# Antibody recognition of the hemerythrin-like protein PA1673

The site on the hemerythrin-like protein PA1673, from Rhodospirillales, posed a problem of mixed chemistry. Its largely helical surface placed nonpolar side chains among acidic and basic ones, so a binder had to cover the nonpolar patches while compensating any charges that it screened from water. The structures and outcomes described here came from a computational model and remain plausible but unmeasured predictions.

Target sequence: MTVIEWSNELKLGVPAMDAEHRHLLKLTNDFLTAARENAAFARLTLILGELIARTRIHFQAEETLLDRAGYPGLAGHRAEHGRLLVEAQRLYERFQTLDAAPEHDDLASRTLTLEAAKFLQRWLVDHILADDRPYRPYVSHLT

Starting antibody Fv: VH: QVQLVQSGAEVKKPGASVKVSCKAFGYTFTDHFIHWVRQAPGQGLEWVGWIFPNLGLPNYAQKFQGRVTMTRDTSISTAYMELSRLRSDDTAVYYCAREEFLWSSLDIWGQGTMVTVSS VL: DIQMTQSPSSVSASVGDRVTIACRASESIGFFLNWYQQRPGKAPQLLIYAAYRLQSGVPSRFSGSGSGTDFTLTINSLQPEDFATYYCQQHTFYSSTFGGGTKLEIK

Predicted structure:
């Protein structure tokens, strides 16, 4: 599992949002690193929980920014945020269930971990690189 | 020089098995999913499944469950797809393709392996 | 499984024309939609990923748009090398589905 390096391709050009995206990237990379190092499954579960909590805060801040900027796609953007959070929450619940199980095998844990790693990269890509760039023209004039 | 090179064409009888190889060059084999996709003559693309070489973890399309086995040998950067109990409608070109992990796109394809099933 | 419906199944057009190909998913797939070009007798090649991003080396006359369930590939000012079959594809961790293909033929 390869960590995601911050680059100019990820940069939105809105300092507050770029700082939040860096934080989400750091938490995602913490998960990917822990997974690659075969960290305890409970540790992976904790990192995933923190990432979801931080993402919820970020989505609220981003939607507030887009509302102030008059972004015409705001309703669709909010709906996509909701779908991403539902997907993330369902994944987290699967982690909690497996972590609580009295007998879980190494293959089951590693398989769910790989699925989560792929989901987090997709989730980050959807949010930062695919979802967020269309609103860039509407927020680029804000200081 | 990123490329995937597949084994040569195969002719099989109904009921036999076929094993197609896919050797990776120019990238870290264990970091990327390998997909298998087939195309019957004159038809569209049909996904067969993927394998994640690091874990040896396969995942198969429901249509192929019980007939397909995907494996790999990380020491020679090679993925394999074996299809058993062949029938005439398994006649197709079988492709392997690398998934770009960040974007989930199939960015590098093998040249294809023609598998012909005839009596 | 997510079903991918591609339309039209074929289209005839002339060099210089603008062509639009549609792909519809049976449920929302966000931006995880890829487009491939396949010339006769060749392996498919990645054309567009993440709904709208051009693969390296792909001419700018190709563009993709859409999100959720409805996606479009547009080819502006068709060239002779663009006559091929085009496939959309979605991918989740558990499955991948290709559209049925759109054959683009010279008029």
């Amino acid at each position: 599992m390869t960590v995601i390096e911050w680059s100019n391709e990820l940069k939105l050009g809105v300092p507050a949002m770029d700082a939040e995206h860096r934080h989400l990237l750091k938490l995602t990379n913490d998960f990917l690193t822990a997974a690659r190092e075969n960290a305890a499954f409970a540790r992976l579960t904790l990192i995933l929980g923190e990432l979801i909590a931080r993402t919820r805060i970020h989505f609220q801040a981003e939607e507030t920014l887009l509302d102030r900027a008059g972004y015409p796609g705001l309703a669709g953007h909010r709906a996509e945020h909701g779908r991403l959070l539902v997907e993330a929450q369902r994944l987290y619940e699967r982690f909690q269930t497996l972590d609580a199980a009295p007998e879980h095998d190494d293959l089951a844990s590693r398989t769910l971990t790989l699925e989560a790693a792929k989901f987090l990269q997709r989730w980050l890509v959807d949010h930062i690189l695919a979802d967020d760039r269309p609103y860039r023209p509407y927020v680029s004039h804000l200081t | 020089q990123v490329q995937l090179v597949q084994s040569g064409a195969e002719v099989k009888k109904p009921g036999a098995s076929v094993k197609v190889s896919c050797k990776a060059f120019g990238y870290t084999f264990t970091d990327h999913f390998i997909h298998w996709v087939r195309q019957a003559p004159g038809q569209g693309l049909e996904w067969v499944g993927w394998i994640f070489p690091n874990l040896g973890l396969p995942n198969y399309a429901q249509k192929f469950q019980g007939r397909v086995t995907m494996t790999r040998d990380t020491s020679i950067s090679t993925a394999y797809m074996e299809l058993s109990r062949l029938r005439s409608d398994d006649t197709a070109v079988y492709y392997c393709a690398r998934e770009e992990f960040l974007w989930s796109s199939l960015d590098i394809w093998g040249q294809g392996t023609m598998v012909t099933v005839s009596s | 499984d997510i079903q991918m419906t591609q339309s039209p199944s074929s289209v005839s057009a002339s060099v210089g024309d603008r062509v639009t190909i549609a792909c519809r998913a049976s449920e929302s797939i966000g931006f995880f939609l890829n487009w491939y070009q396949q010339r006769p007798g060749k392996a498919p090649q990645l054309l567009i990923y993440a709904a709208y991003r051009l693969q390296s080396g792909v001419p700018s006359r190709f563009s993709g748009s859409g999100s959720g369930t409805d996606f479009t590939l547009t080819i502006n000012s068709l060239q002779p090398e663009d006559f091929a079959t085009y496939y959309c594809q979605q991918h989740t961790f558990y499955s991948s589905t290709f559209g049925g293909g759109t054959k683009l033929e010279i008029k």

Binder residues carry the prefix H: for the heavy chain or L: for the light chain, and target residues carry none. Numbering is sequential along each chain and follows no antibody scheme. Each step made one edit to the template, the best design up to that point.

## 1. L:F31W

In CDR-L1, L:F31 rested against the target's A130. In the L:F31W variant, predicted recognition of the target was about equal to that of the template. Tryptophan also touched only A130, suggesting that its larger ring found little more to cover. The starting design remained the template.

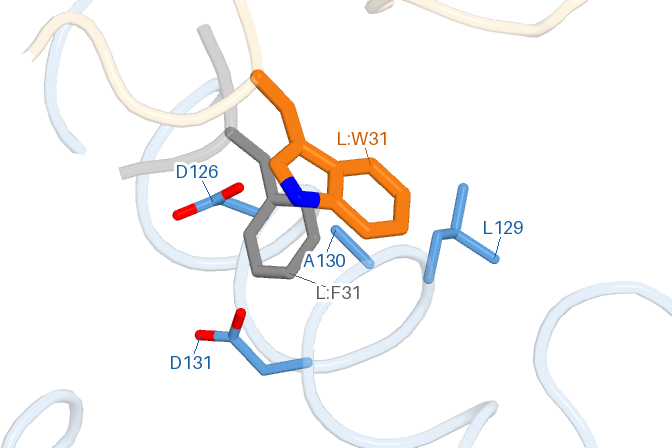
L:F31W near D126, L129, A130 and D131, with the old side chain gray, the new one orange and target residues blue. These views use one predicted model apiece and draw its polar contacts as dashes; the discussion ignores those that don't recur across predictions.

## 2. H:L57V

In CDR-H2, H:L57 lay against T111. Shortening it to valine improved the predicted affinity. H:V57 met R110 and L114, while H:W50 gained contact with L114, H:F52 reached M1, and the backbone of H:L55 formed a hydrogen bond to R110. The smaller side chain probably let the whole loop settle closer. This variant became the template.

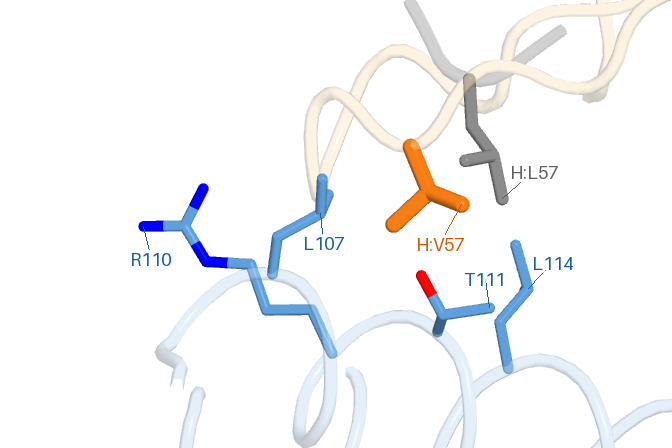
H:L57V beside target residues L107, R110, T111 and L114.

## 3. H:F101Y

In the new template, H:F101 of CDR-H3 sat among M1, L32 and Q121, its backbone hydrogen-bonded to Q121. With H:F101Y, the modelled hold on the target loosened greatly. The variant could not be placed reliably, so its contacts were unknown. The added hydroxyl may have lacked room or a polar partner near M1 and L32. Phenylalanine was retained.

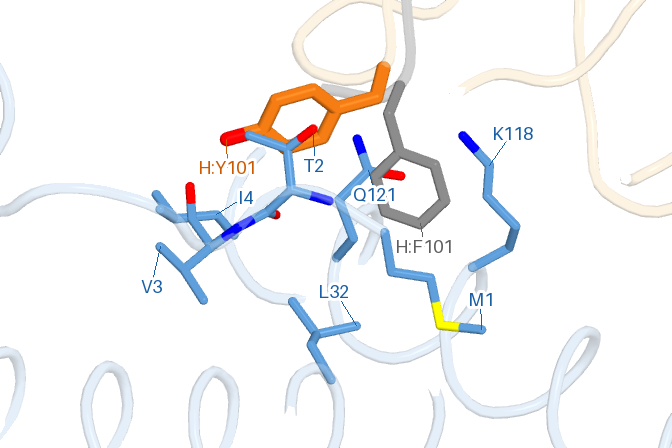
H:F101Y laid onto the template's pose, near target residues including M1, L32, K118 and Q121.

## 4. H:F101R

Arginine next replaced the same ring, between M1, L32 and Q121. Predicted recognition in the H:F101R variant was far poorer than in the template, and no dependable binding geometry emerged. Burying a charged guanidinium group in these mostly nonpolar surroundings would probably have been costly. The edit was dropped.

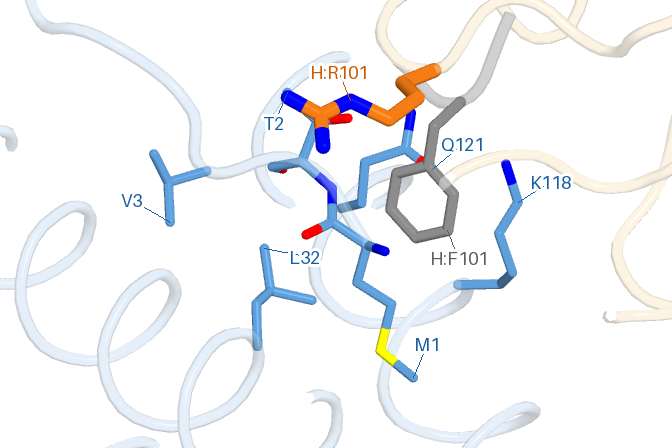
H:F101R superimposed on the template's pose, with target residues M1, T2, V3, L32, K118 and Q121.

## 5. L:F93P

L:F93 of CDR-L3 spanned L114, E115 and K118 on one helical face. Proline at this position sharply weakened the predicted affinity and left the arrangement of the complex uncertain. Proline both removes the aromatic surface and constrains the backbone, and either effect could have been responsible. The template was unchanged.

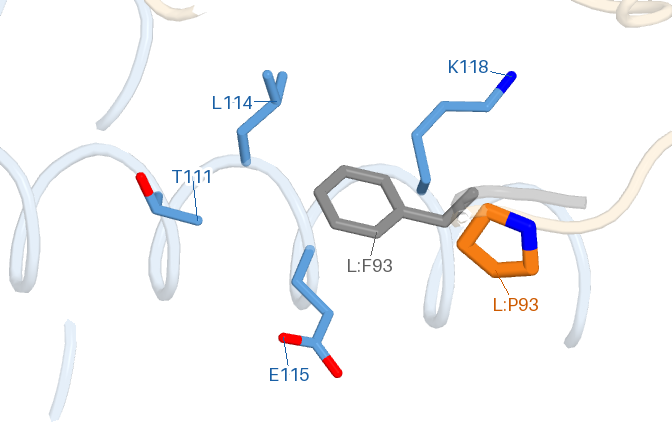
L:F93P laid onto the template's pose, beside target residues T111, L114, E115 and K118.

## 6. H:F33D

From CDR-H1, H:F33 also pressed against L114 and K118. With H:F33D, the computed hold on the target loosened drastically, and the model gave no trustworthy placement. Aspartate can pair with lysine, but it was probably a poor substitute for a ring that covered a leucine and, presumably, the hydrocarbon stem of K118. The edit was not kept.

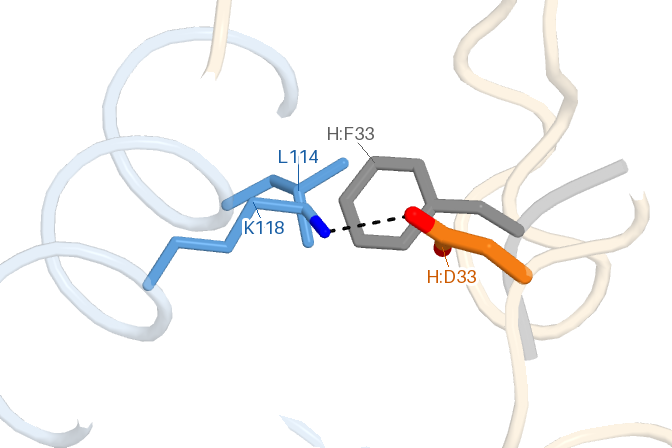
H:F33D with target residues L114 and K118.

## 7. L:F32Y

L:F32 of CDR-L1 lay across R122, V125 and D126. In the L:F32Y variant, recognition was predicted to be far poorer than in the template. No reliable structure was available to explain so large an effect from one hydroxyl beside polar residues. Possibly a group projecting from the ring's tip pointed where it could not be accommodated. The template stood.

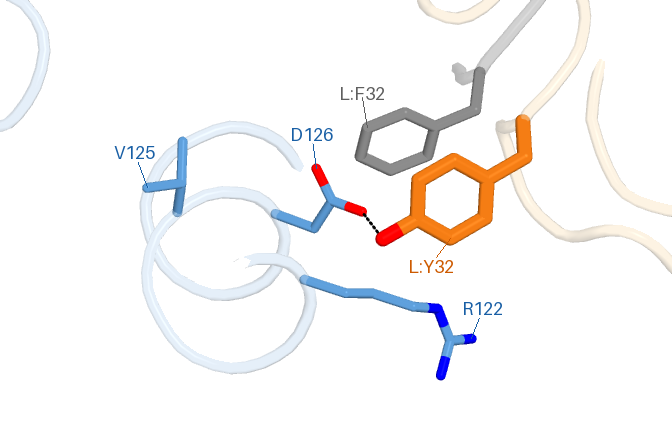
L:F32Y beside target residues R122, V125 and D126.

## 8. H:F33M

This step exchanged the ring of H:F33, on L114 and K118, for a flexible nonpolar chain. Methionine greatly weakened the expected affinity, and its contacts could not be assigned with confidence. Taken with the aspartate result, this suggested that nonpolar character was insufficient and that the ring's flat, rigid shape mattered. H:F33 stayed.

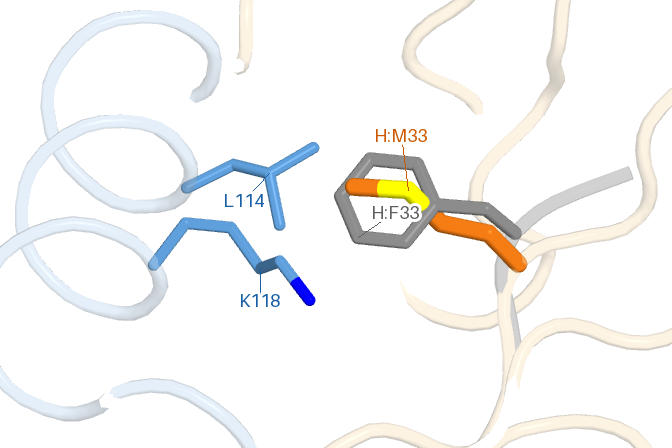
H:F33M next to target residues L114 and K118.

## 9. L:H91N

L:H91 of CDR-L3 made a hydrogen bond to R122 through its backbone. With L:H91N, the predicted hold on the target was essentially unchanged. Asparagine kept no persistent contact, and the backbone bond from H:F101 to Q121 disappeared, but so did a close approach between the like charges of L:R53 and the target's R133. These changes may have offset one another. The template kept histidine.

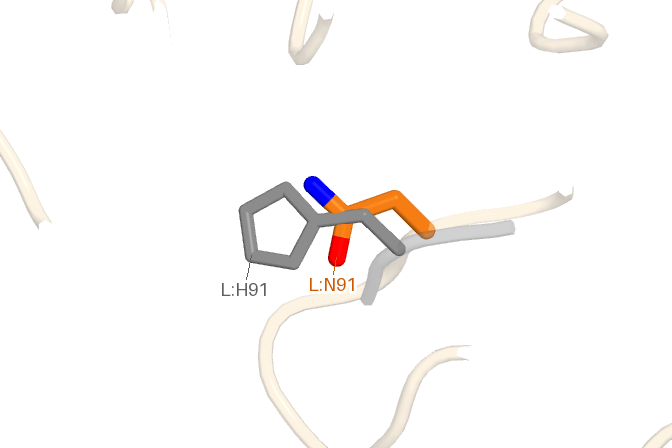
L:H91N, with no target residue near enough to be drawn.

## 10. L:Y94K

Further along CDR-L3, L:Y94 both leaned on E115 and hydrogen-bonded to it. In the L:Y94K variant, modelled recognition was poorer than in the template. Despite its complementary charge, lysine formed no lasting contact with E115 or any other target residue. The rigid tyrosine probably positioned its donor group as a mobile, well-solvated lysine could not. The edit was set aside.

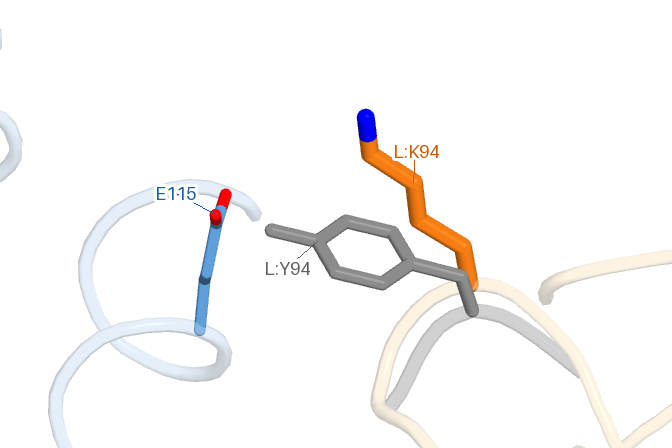
L:Y94K with target residue E115.

## 11. L:F93L

Leucine replaced L:F93, the ring lying over L114, E115 and K118. This edit severely weakened the predicted affinity and yielded no well-defined complex. Leucine lacks proline's backbone constraint, so the two results together pointed to loss of the broad aromatic face as the likely common cause. Phenylalanine remained.

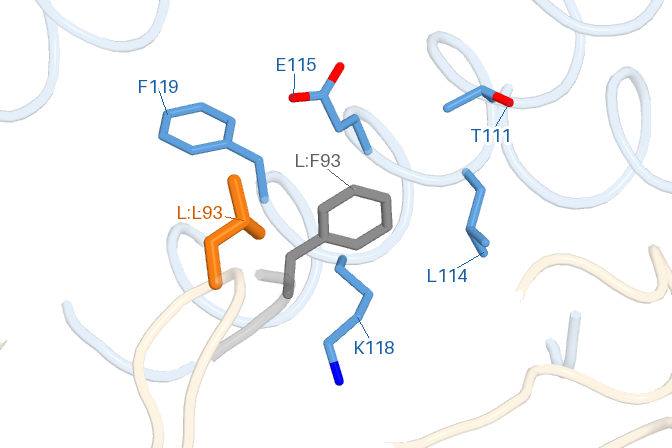
L:F93L among target residues T111, L114, E115, K118 and F119.

## 12. H:F101L

Leucine was also tried in place of H:F101, which touched M1, L32 and Q121. With H:F101L, the computed hold loosened greatly, and the binder's position became uncertain. Since tyrosine, arginine and leucine had all fared badly, this niche appeared to select the size and shape of an unsubstituted phenyl ring. The template was retained.

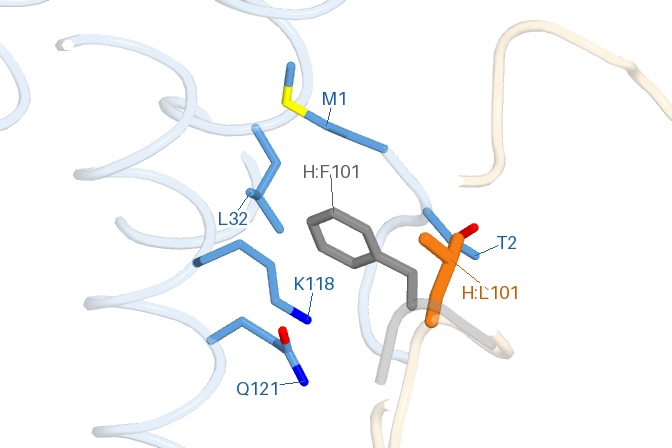
H:F101L overlaid on the template's pose, with target residues M1, T2, L32, K118 and Q121.

## 13. H:S104D

H:S104 of CDR-H3 formed a hydrogen bond with K118. In the H:S104D variant, predicted recognition was improved over the template. Aspartate made salt bridges to both K118 and R122. Elsewhere, L:F32 lost contact with V125, and L:R53 no longer lay close to R133. The gain probably came from placing a compact carboxylate between two basic side chains, at a position that was already polar. The edit was carried forward.

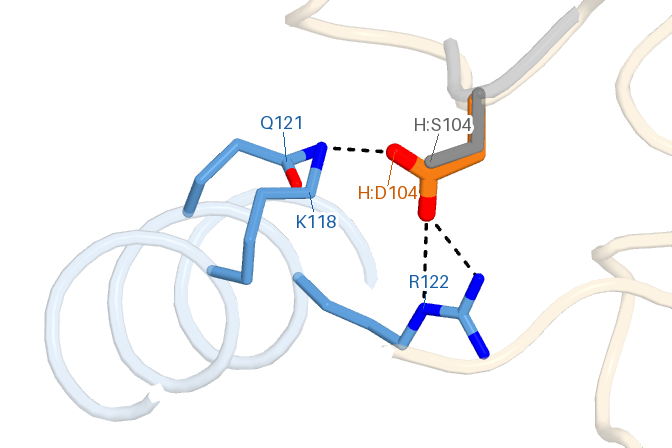
H:S104D with target residues K118, Q121 and R122.

## 14. L:F32W

L:F32 now touched only R122 and D126. Replacing it with tryptophan improved the computed affinity. L:W32 kept both contacts, reached V125 and hydrogen-bonded to D126. Its neighbour L:F31 also met V125, although H:D31 lost contact with T2 and L:R53 lost a salt bridge to E9.

Indole is broader than a phenyl ring and carries its donor on the side, whereas tyrosine carries one at the tip. That geometry may explain why the two aromatic edits fared so differently. This variant became the template.

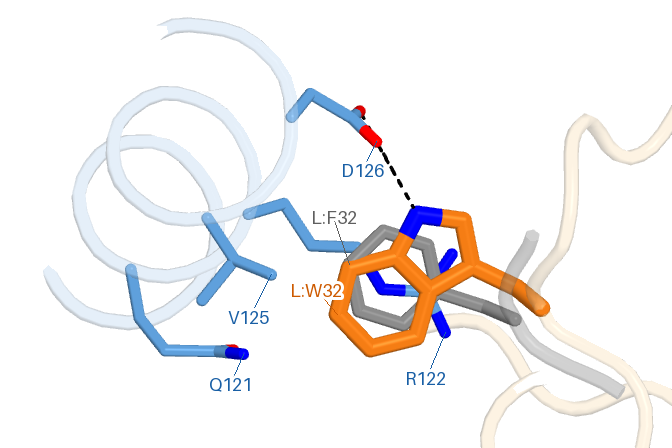
L:F32W beside target residues Q121, R122, V125 and D126.

## 15. H:N54D

H:N54 of CDR-H2 only grazed A35 and R36. With H:N54D, the predicted hold on the target loosened. Aspartate found no stable partner, even with R36 nearby. The salt bridge from L:R53 to E9 returned, but H:F52 lost contact with M1, and the hydrogen bond between the backbones of H:D31 and M1 was lost. The cost may therefore have arisen indirectly, at the target's N-terminus. Asparagine was kept.

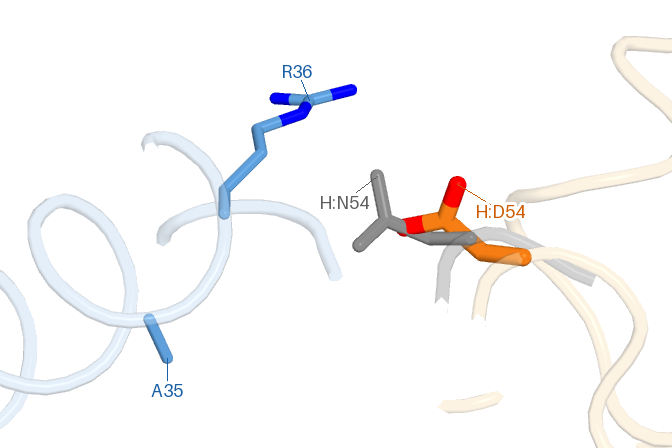
H:N54D near target residues A35 and R36.

## 16. H:L102R

H:L102 of CDR-H3 nestled against I4 and V125, with its backbone hydrogen-bonded to Q121. In the H:L102R variant, predicted recognition was about equal to that of the template. The binder shifted, and arginine touched T2 and I4 while hydrogen-bonding to both the backbone and side chain of Q121.

L:F31 gained contact with L129, and E9 gained a hydrogen bond from L:Y52 and a salt bridge from L:R53. However, H:D31 lost its hydrogen bonds to M1 and its salt bridge to R36. One set of interactions seemed to have been traded for another of similar worth, and the edit was not adopted.

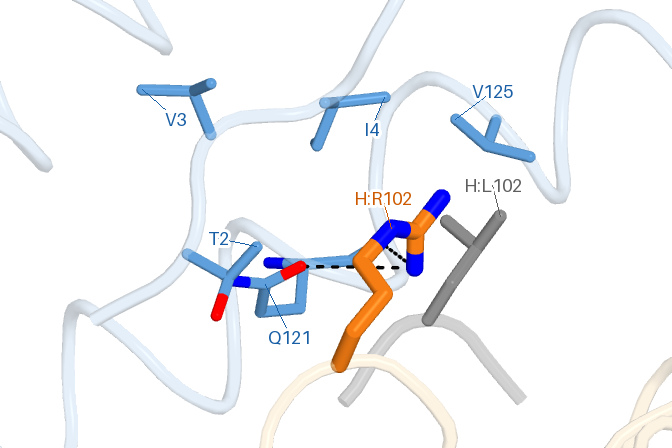
H:L102R with target residues T2, V3, I4, Q121 and V125.

## The final design and the preferences of the site

The best design combined H:L57V, H:S104D and L:F32W, and was predicted to bind far better than the starting Fv.

Final sequence: VH: QVQLVQSGAEVKKPGASVKVSCKAFGYTFTDHFIHWVRQAPGQGLEWVGWIFPNLGVPNYAQKFQGRVTMTRDTSISTAYMELSRLRSDDTAVYYCAREEFLWDSLDIWGQGTMVTVSS VL: DIQMTQSPSSVSASVGDRVTIACRASESIGFWLNWYQQRPGKAPQLLIYAAYRLQSGVPSRFSGSGSGTDFTLTINSLQPEDFATYYCQQHTFYSSTFGGGTKLEIK

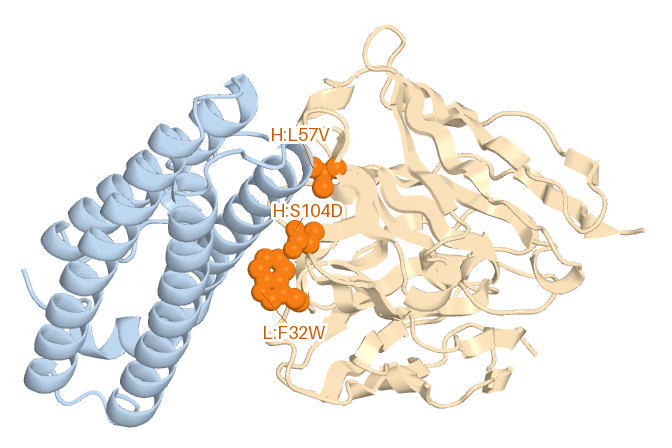
The final complex, with the target pale blue, the binder pale orange and the side chains that differ from the start as orange spheres.

The predictions favored an interface built around the helical face running from L114 to D126. Phenylalanines at H:33 and L:93 covered L114 and K118, and another at H:101 fitted among M1, L32, K118 and Q121. Every replacement tried at these three positions was heavily penalized, including the nonpolar ones.

Around those rings, the model preferred acidic partners for the target's basic residues, with H:E99 on K118 and H:D104 bridging K118 and R122. The target's acids were best met by aromatic hydrogen-bond donors: tyrosine at L:94 for E115, and tryptophan at L:32 for D126. A compact valine suited H:57, while L:31, L:91 and H:102 each tolerated the one alternative tried without benefit.

The predictions argued against tyrosine as a conservative substitute at H:101 or L:32, and against adding a charge merely because its opposite lay nearby, as at H:33, H:54 and L:94. Added charge was favored only at H:104, where it turned an existing hydrogen bond into salt bridges without sacrificing a ring.